# Designing a minibinder against a PilZ domain-containing protein

An arginine stood out at the binding site of the target, a PilZ domain-containing protein from Gammaproteobacteria. It sat on a β-strand beside a loop bearing two phenylalanines, and the starting 84-residue minibinder laid its own first strand alongside. Every structure and binding outcome described here was predicted by computation rather than measured.

Target sequence: MNMKAVKPQFASPYLKVEATALEGSGTYALAGNHITPRGVCVNCNEEEITSLHGSSNFETQPKFPILLISLDLGFRSGEVVQLETQAQIQSIRRVSQQEFEVYMSFNDMVQDGYRHIARYIVDRDGDTE

Starting binder: MKLEEYVEEFGYYEITNNPDTDDYYIIINLDDDITIIYIVDPDGKVRLKKLIVNGEIVAQDDIVADNPEEFYDKIEELLKKILQ

The two are predicted to dock like this:
Amino acid sequence: MNMKAVKPQFASPYLKVEATALEGSGTYALAGNHITPRGVCVNCNEEEITSLHGSSNFETQPKFPILLISLDLGFRSGEVVQLETQAQIQSIRRVSQQEFEVYMSFNDMVQDGYRHIARYIVDRDGDTE
Amino acid sequence: MKLEEYVEEFGYYEITNNPDTDDYYIIINLDDDITIIYIVDPDGKVRLKKLIVNGEIVAQDDIVADNPEEFYDKIEELLKKILQ
């Protein structure tokens, strides 16, 4: 019997980010690890980032594309808000042999989108301290 | 193996676009002891910011190339002289 077996209070992350290259047919479901009103950071493996970027030679062909992304903002209440926007890749970081972190800034997010993102951040941060 | 290929296979890196200039700022780390920091402009021209080997700056702001392939060739030549 584990008297300290309290399930972690963290809900599973609800930040699913679907990303599609504008010139491709691939849509990828990515884990968003951080979000602000300005953009989102996602984790990618090599196949995903190569497909979304269009090249594996990021350091010699660094032209970053614009992607179409869909954010599923899941609130602790059970509410889900889905936002779709164009996003500009602004940075790519290779953090291990097969792991990339990609930061994307939102293009022309509708005003209510920013409000929903701000509300989402408060919803998640209020219980993680 | 050419340096460019070595970076592609084994390098750790961070690449950031400056949206005001459309320059790309690139930091490459190799083998825990080599760091290459450079900028690629919208025309594809490359300029070195810093080459750091074993924690020491061995070149700074003094290498320019018309494209990334030429840049990597220049860096490789310099590294061969330093590491001999």
């Amino acid at each position: 019997m584990n008297m300290k077996a309290v399930k972690p209070q963290f809900a599973s992350p609800y930040l699913k980010v679907e990303a599609t290259a504008l010139e491709g047919s691939g849509t990828y479901a990515l884990a968003g690890n951080h979000i602000t009103p300005r953009g989102v950071c996602v984790n990618c493996n090599e196949e995903e980032i190569t497909s979304l970027h269009g090249s594996s030679n990021f350091e010699t062909q660094p032209k970053f594309p614009i992607l179409l992304i869909s954010l599923d903002l899941g609130f602790r209440s059970g509410e889900v808000v889905q936002l779709e926007t164009q996003a500009q890749i602004q940075s790519i970081r290779r953090v291990s042999q097969q792991e990339f972190e990609v930061y994307m800034s939102f293009n022309d997010m509708v005003q209510d989108g920013y409000r929903h993102i701000a509300r989402y951040i408060v919803d998640r941060d209020g219980d993680t301290e | 193996m050419k340096l460019e290929e070595y970076v592609e296979e084994f390098g750790y890196y961070e690449i950031t676009n400056n949206p005001d200039t459309d320059d790309y700022y690139i930091i490459i780390n190799l083998d825990d002891d080599i760091t290459i920091i450079y900028i690629v402009d919208p025309d594809g021209k490359v300029r070195l910011k810093k080459l750091i080997v074993n924690g020491e700056i061995v070149a700074q702001d003094d290498i320019v190339a018309d494209n990334p392939e030429e840049f990597y060739d220049k860096i490789e030549e310099l590294l061969k002289k330093i590491l001999q």

Binder strand 1 paired with the backbone of target Gln90, Ile92 and Arg94, while the end of helix 1 also hydrogen-bonded to that arginine. Binder Tyr13, Ile15 and Tyr24 lay against the loop holding target Phe58 and Phe64. Each trial made replacements in the working design, the best binder so far, and was compared with it.

## Trial 1: V7A+E9Y+P42D+P68E

This set was strongly disfavored by the calculation and was dropped. No reliable binding pose emerged. Binder Val7 and Pro68 had rested on target Glu59 and Thr60, the Glu9 backbone had bonded to target Arg94, and Pro42 had grazed target Lys63. Lost packing and added acid near the glutamate were possible causes, but neither was isolated.

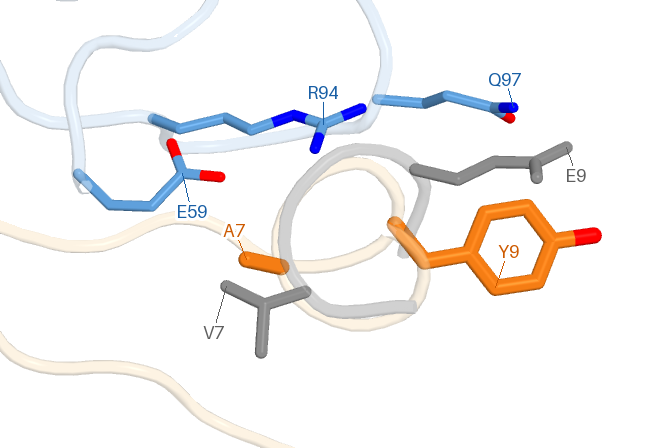
E9Y and V7A laid onto the earlier pose near target Glu59, Arg94 and Gln97, with old side chains gray, new ones orange and target residues blue. Each close-up shows one of several predicted models, with close polar atoms joined by dashes; the description keeps to bonds found in a majority of the models.

## Trial 2: I15F+V40W

Predicted affinity decreased, so the working design stood. In strand 1, Phe15 kept its backbone pairing but traded the isoleucine's contacts with target Glu59 and Phe64 for Pro62. In strand 3, Trp40 spread across target Phe58 through Pro62, where valine had made no steady contact. Binder Tyr38 lost its hydrogen bond to the target Glu59 backbone, suggesting that the added bulk disturbed the fit of the loop.

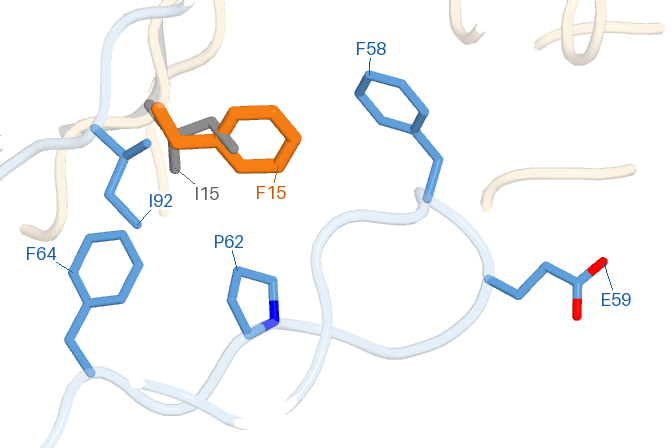
I15F beside target Phe58, Glu59, Pro62, Phe64 and Ile92.

## Trial 3: F10G+E14S+I15N+Y72N

The variant underperformed badly in silico and was discarded. Its placement on the target was uncertain. Binder Ile15 had packed against both loop phenylalanines, Glu14 against target Arg93 and Tyr72 against target Thr60, while Phe10 had only brushed target Arg94. Smaller, mostly polar substitutes probably removed packing, and glycine may have loosened helix 1.

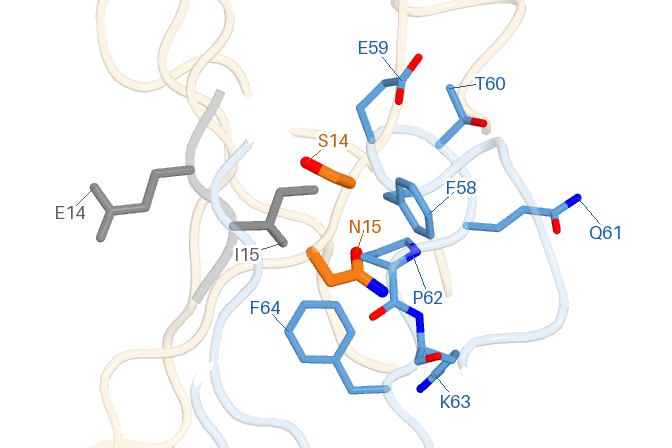
I15N and E14S laid onto the earlier pose, with target residues Phe58 through Phe64.

## Trial 4: E8N+F10Y+N17L+D41E

Predicted affinity increased, and this became the working design. In helix 1, Asn8 still touched target Glu59 but no longer set a negative charge beside it. Leu17 kept the strand pairing and the contact with target Phe64, adding packing on target Gln88 and Gln90. Tyr10 remained peripheral, and Glu41 made no steady contact. Relieved repulsion and broader packing were both plausible contributors.

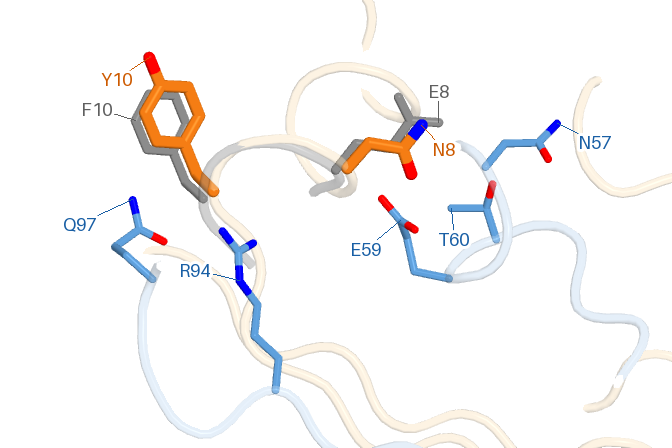
E8N and F10Y near target Asn57, Glu59, Thr60, Arg94 and Gln97.

## Trial 5: E4K+E9M+Y13A+L17I

A large decrease in predicted affinity ruled out this set. The pose shifted, and binder Lys4 and Met9 lost steady contact with the target. Ala13 gave up the tyrosine's packing on target Phe58, Glu59 and Phe100, along with its backbone pairing to target Arg94. Ile17 retained only target Phe64. Both ends of the strand pairing had come loose, though no single replacement could be blamed.

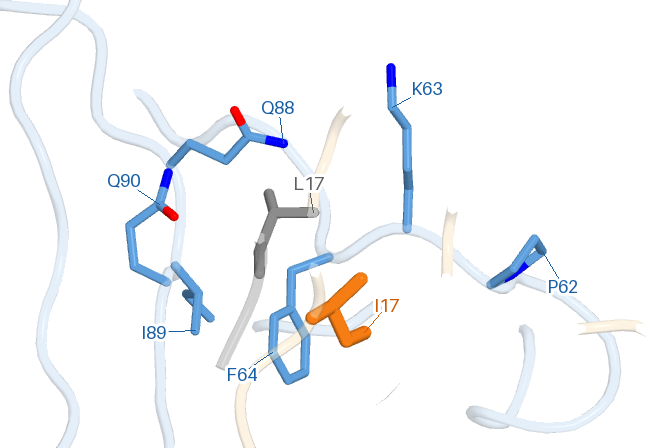
L17I near target Phe64, Gln88, Ile89 and Gln90.

## Trial 6: V40N

The calculation strongly disfavored this replacement, and valine stayed. No dependable pose was found. Binder Val40 had made no steady target contact, so lost contacts did not explain the result. Asparagine suits β-strands less well than valine and may have weakened the binder's sheet.

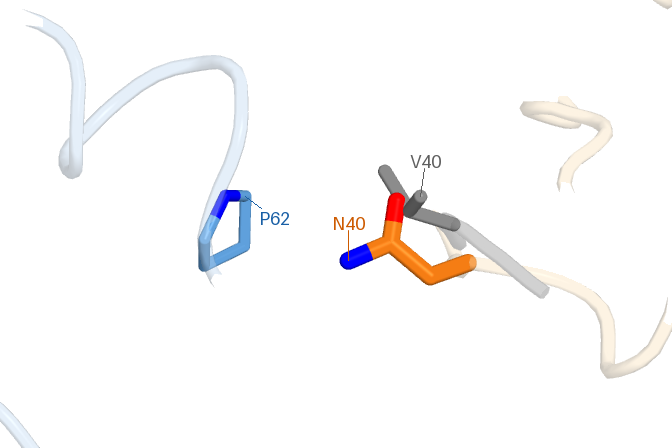
V40N laid onto the earlier pose near target Pro62.

## Trial 7: E4T+G11D+Y13H+Y24W

Predicted affinity fell sharply, leaving the working design unchanged. The complex could not be modelled with confidence. Binder Glu4 had bonded to target Thr60 and Gln61, Gly11 to target Arg94, and Tyr13 had covered target Phe58. Binder Tyr24 in strand 2 had hydrogen-bonded to the target Phe64 backbone, which tryptophan could hardly do with the same geometry. Losing glycine may also have strained the turn into strand 1.

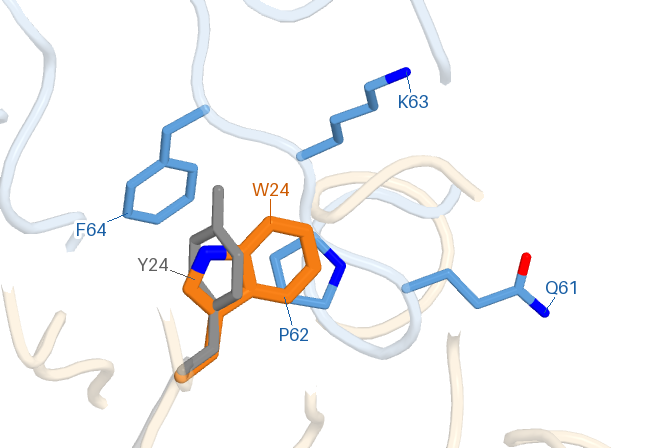
Y24W laid onto the earlier pose beside target Gln61, Pro62, Lys63 and Phe64.

## Trial 8: L17F

Phenylalanine underperformed leucine in silico and was not kept. It preserved the backbone bond to target Gln90 and still met target Phe64 and Gln88, but no longer packed on Gln90. Binder Tyr24 gained a bond to the target Pro62 backbone, evidently without compensating. The rigid ring seemed to fit this end of the strand less well.

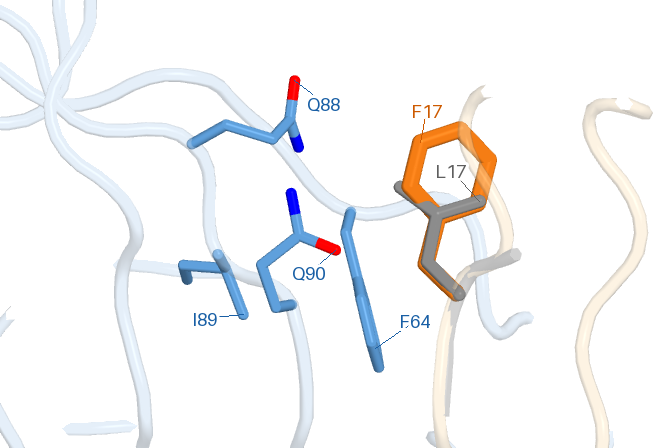
L17F among target Phe64, Gln88, Ile89 and Gln90.

## Trial 9: Y12L

This replacement was favored by the calculation and carried forward. At the start of binder strand 1, tyrosine had lain on target Val95 and Ser96, whereas leucine lay on Arg94 and Ser96. A compact aliphatic side chain may have sat better against the nonpolar stem of the arginine.

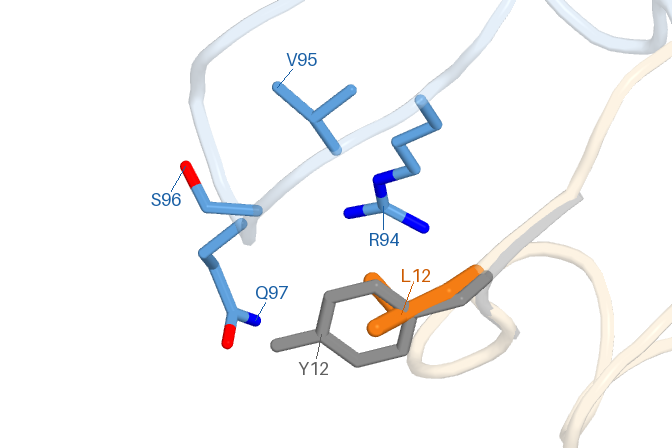
Y12L beside target Arg94, Val95, Ser96 and Gln97.

## Trial 10: I26R

Predicted affinity decreased steeply, and isoleucine was retained. The variant had no trustworthy pose. Binder Ile26 in strand 2 had only just reached target Glu59. Arginine might have paired with that acid, but more likely it put a long, charged group where the fold or interface needed a hydrophobic one.

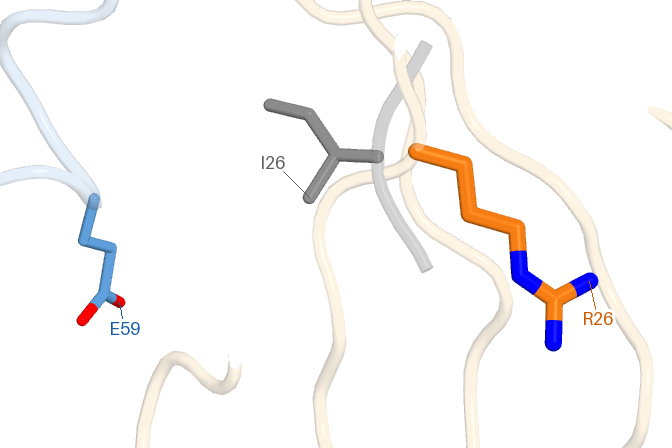
I26R near target Glu59.

## Trial 11: E4V+E9K

The pair outperformed the working design in silico and replaced it. In helix 1, Val4 packed on target Phe58 and Glu59, where glutamate had touched Thr60. Lys9 kept the backbone bond to target Arg94. Binder Val7 also reached target Phe58, and Asn8 reached target Ser56 and Asn57, although some contacts faded, including that of binder Tyr13 with target Phe100. Better burial of Phe58 and less negative charge near Glu59 could each have helped.

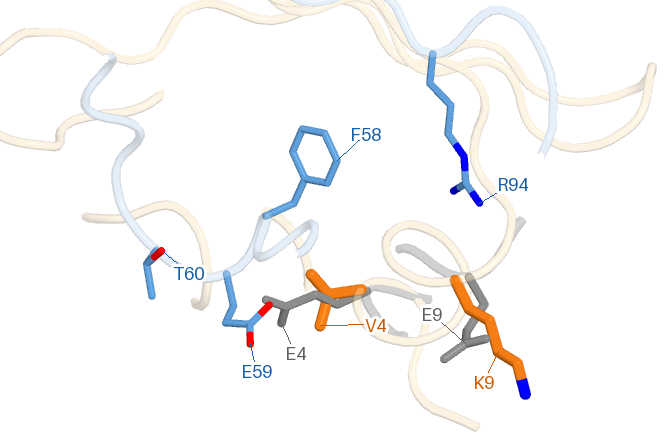
E9K and E4V with target Phe58, Glu59, Thr60 and Arg94.

## Trial 12: Y13A+E14K+L17D+E69Y

These replacements were heavily disfavored by the calculation and set aside. No convincing pose remained. Ala13 removed the ring that had packed on target Phe58 and bonded to target Ser56. Lys14 brought like charge toward target Arg93, and Asp17 put an acid against target Phe64. Binder Glu69 in helix 2 had contacted target Glu59. The individual effects could not be separated.

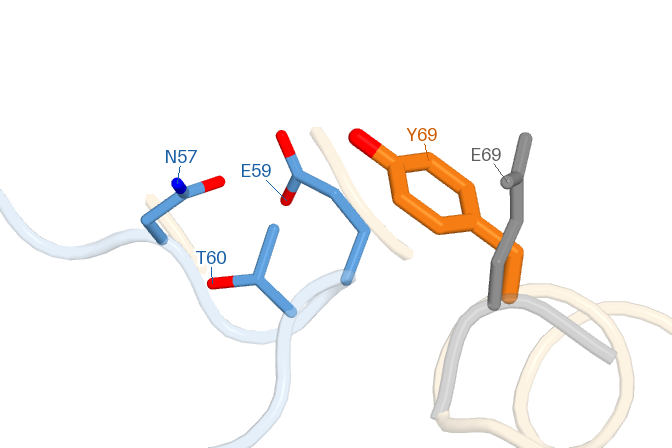
E69Y laid onto the earlier pose near target Asn57, Glu59 and Thr60.

## Trial 13: N8Y

Predicted affinity was essentially unchanged, so Asn8 remained. Tyrosine kept the packing on target Ser56 and the backbone bond to target Arg94, but lost the asparagine's hydrogen bonds to target Asn57, Phe58 and Glu59. Binder Val40 gained contact with target Gln61 while other packing slipped. The polar network was apparently replaceable.

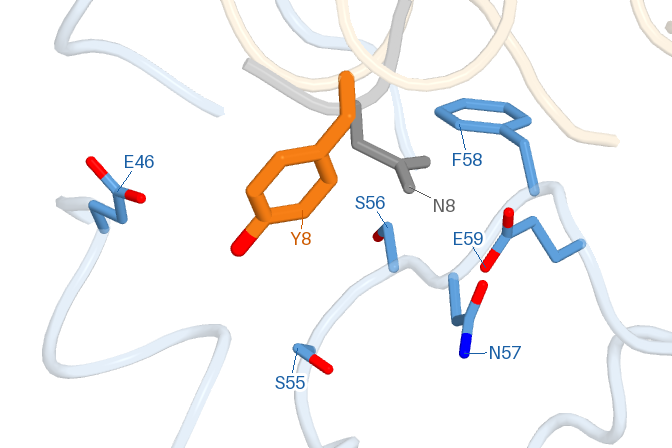
N8Y near target Ser56, Asn57, Phe58 and Glu59.

## Trial 14: E69Y

The variant performed about equally in silico and was not adopted. Like glutamate, binder Tyr69 packed on target Glu59 and formed a backbone-to-backbone hydrogen bond with it. That bond needed no particular side chain, which may explain the tolerance.

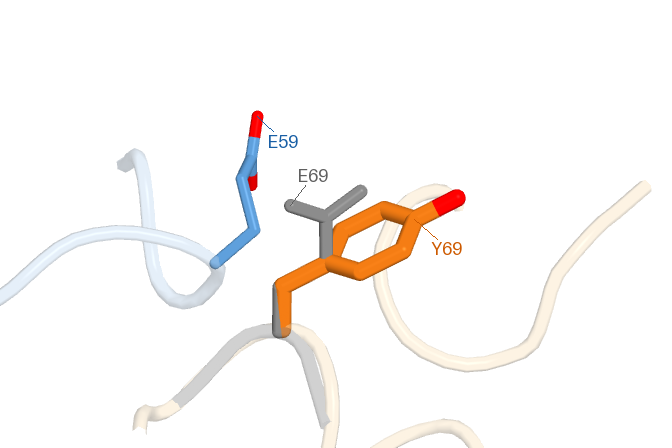
E69Y beside target Glu59.

## Trial 15: N54K

The calculation showed no clear preference, and the working design kept asparagine. Neither side chain in this binder loop made steady contact with the target, consistent with the neutral outcome.

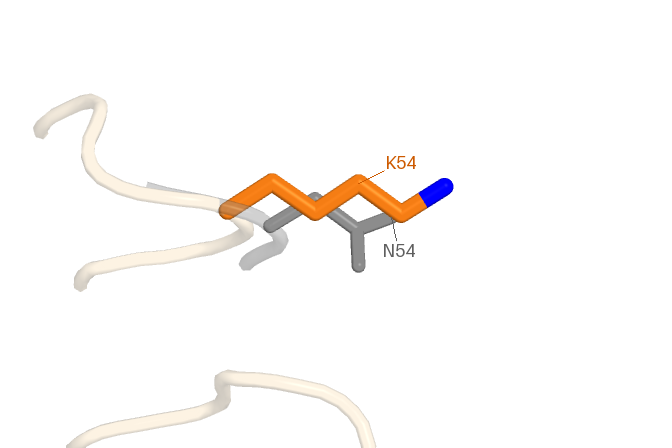
N54K, with no target residue close enough to be drawn.

## Trial 16: N8Y+L12D+P19Y+I26Y

A large drop in predicted affinity excluded this combination. Its pose was unreliable. N8Y alone had been neutral, pointing to the other replacements or their interplay. Binder Leu12 had by now been covering target Arg94 through Ser96, and Ile26 had packed on target Phe58, while Pro19 had only skimmed target Gln90. An acid at position 12 and a bulky ring at 26 plausibly spoiled that packing.

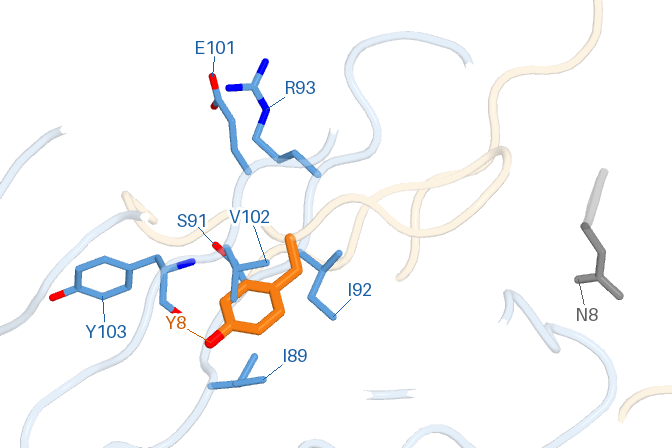
N8Y laid onto the earlier pose, with target residues including Ile89, Ser91, Ile92 and Arg93.

## The resulting design

The best design came from trial 11 and carried E4V+E8N+E9K+F10Y+Y12L+N17L+D41E. It far outperformed the starting binder in silico, with a confidently predicted interface.

Final binder: MKLVEYVNKYGLYEITLNPDTDDYYIIINLDDDITIIYIVEPDGKVRLKKLIVNGEIVAQDDIVADNPEEFYDKIEELLKKILQ

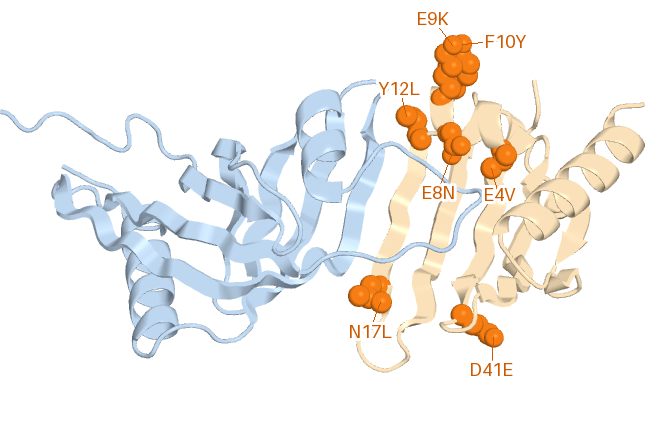
The final complex, with the target pale blue, the binder pale orange and side chains that differ from the start as orange spheres.

## What the target wants from a binder

The predictions favored a strand pairing binder positions 13, 15 and 17 with target Arg94, Ile92 and Gln90, with the backbone of positions 8, 9 and 11 also holding Arg94. Leucine was preferred over tyrosine at 12 and over phenylalanine at 17, the clearest single-replacement evidence along this strand.

In the favored model, hydrophobic side chains surrounded target Phe58: binder Val4, Val7, Tyr13, Ile15, Ile26, Ile28 and Tyr72. Binder Ile15, Leu17 and Tyr24 covered target Phe64, with the tyrosine also bonding to its backbone. Neutral residues at 4 and 8, near target Glu59, accompanied predicted gains, though only alongside other replacements. Positions 8, 54 and 69 each tolerated a quite different side chain.

The calculations argued against arginine at 26 and asparagine at 40. With less certainty, because the replacements came in groups, they also disfavored shrinking Tyr13, making positions 12, 15 or 17 polar, and crowding the target loop with large rings at 15 and 40.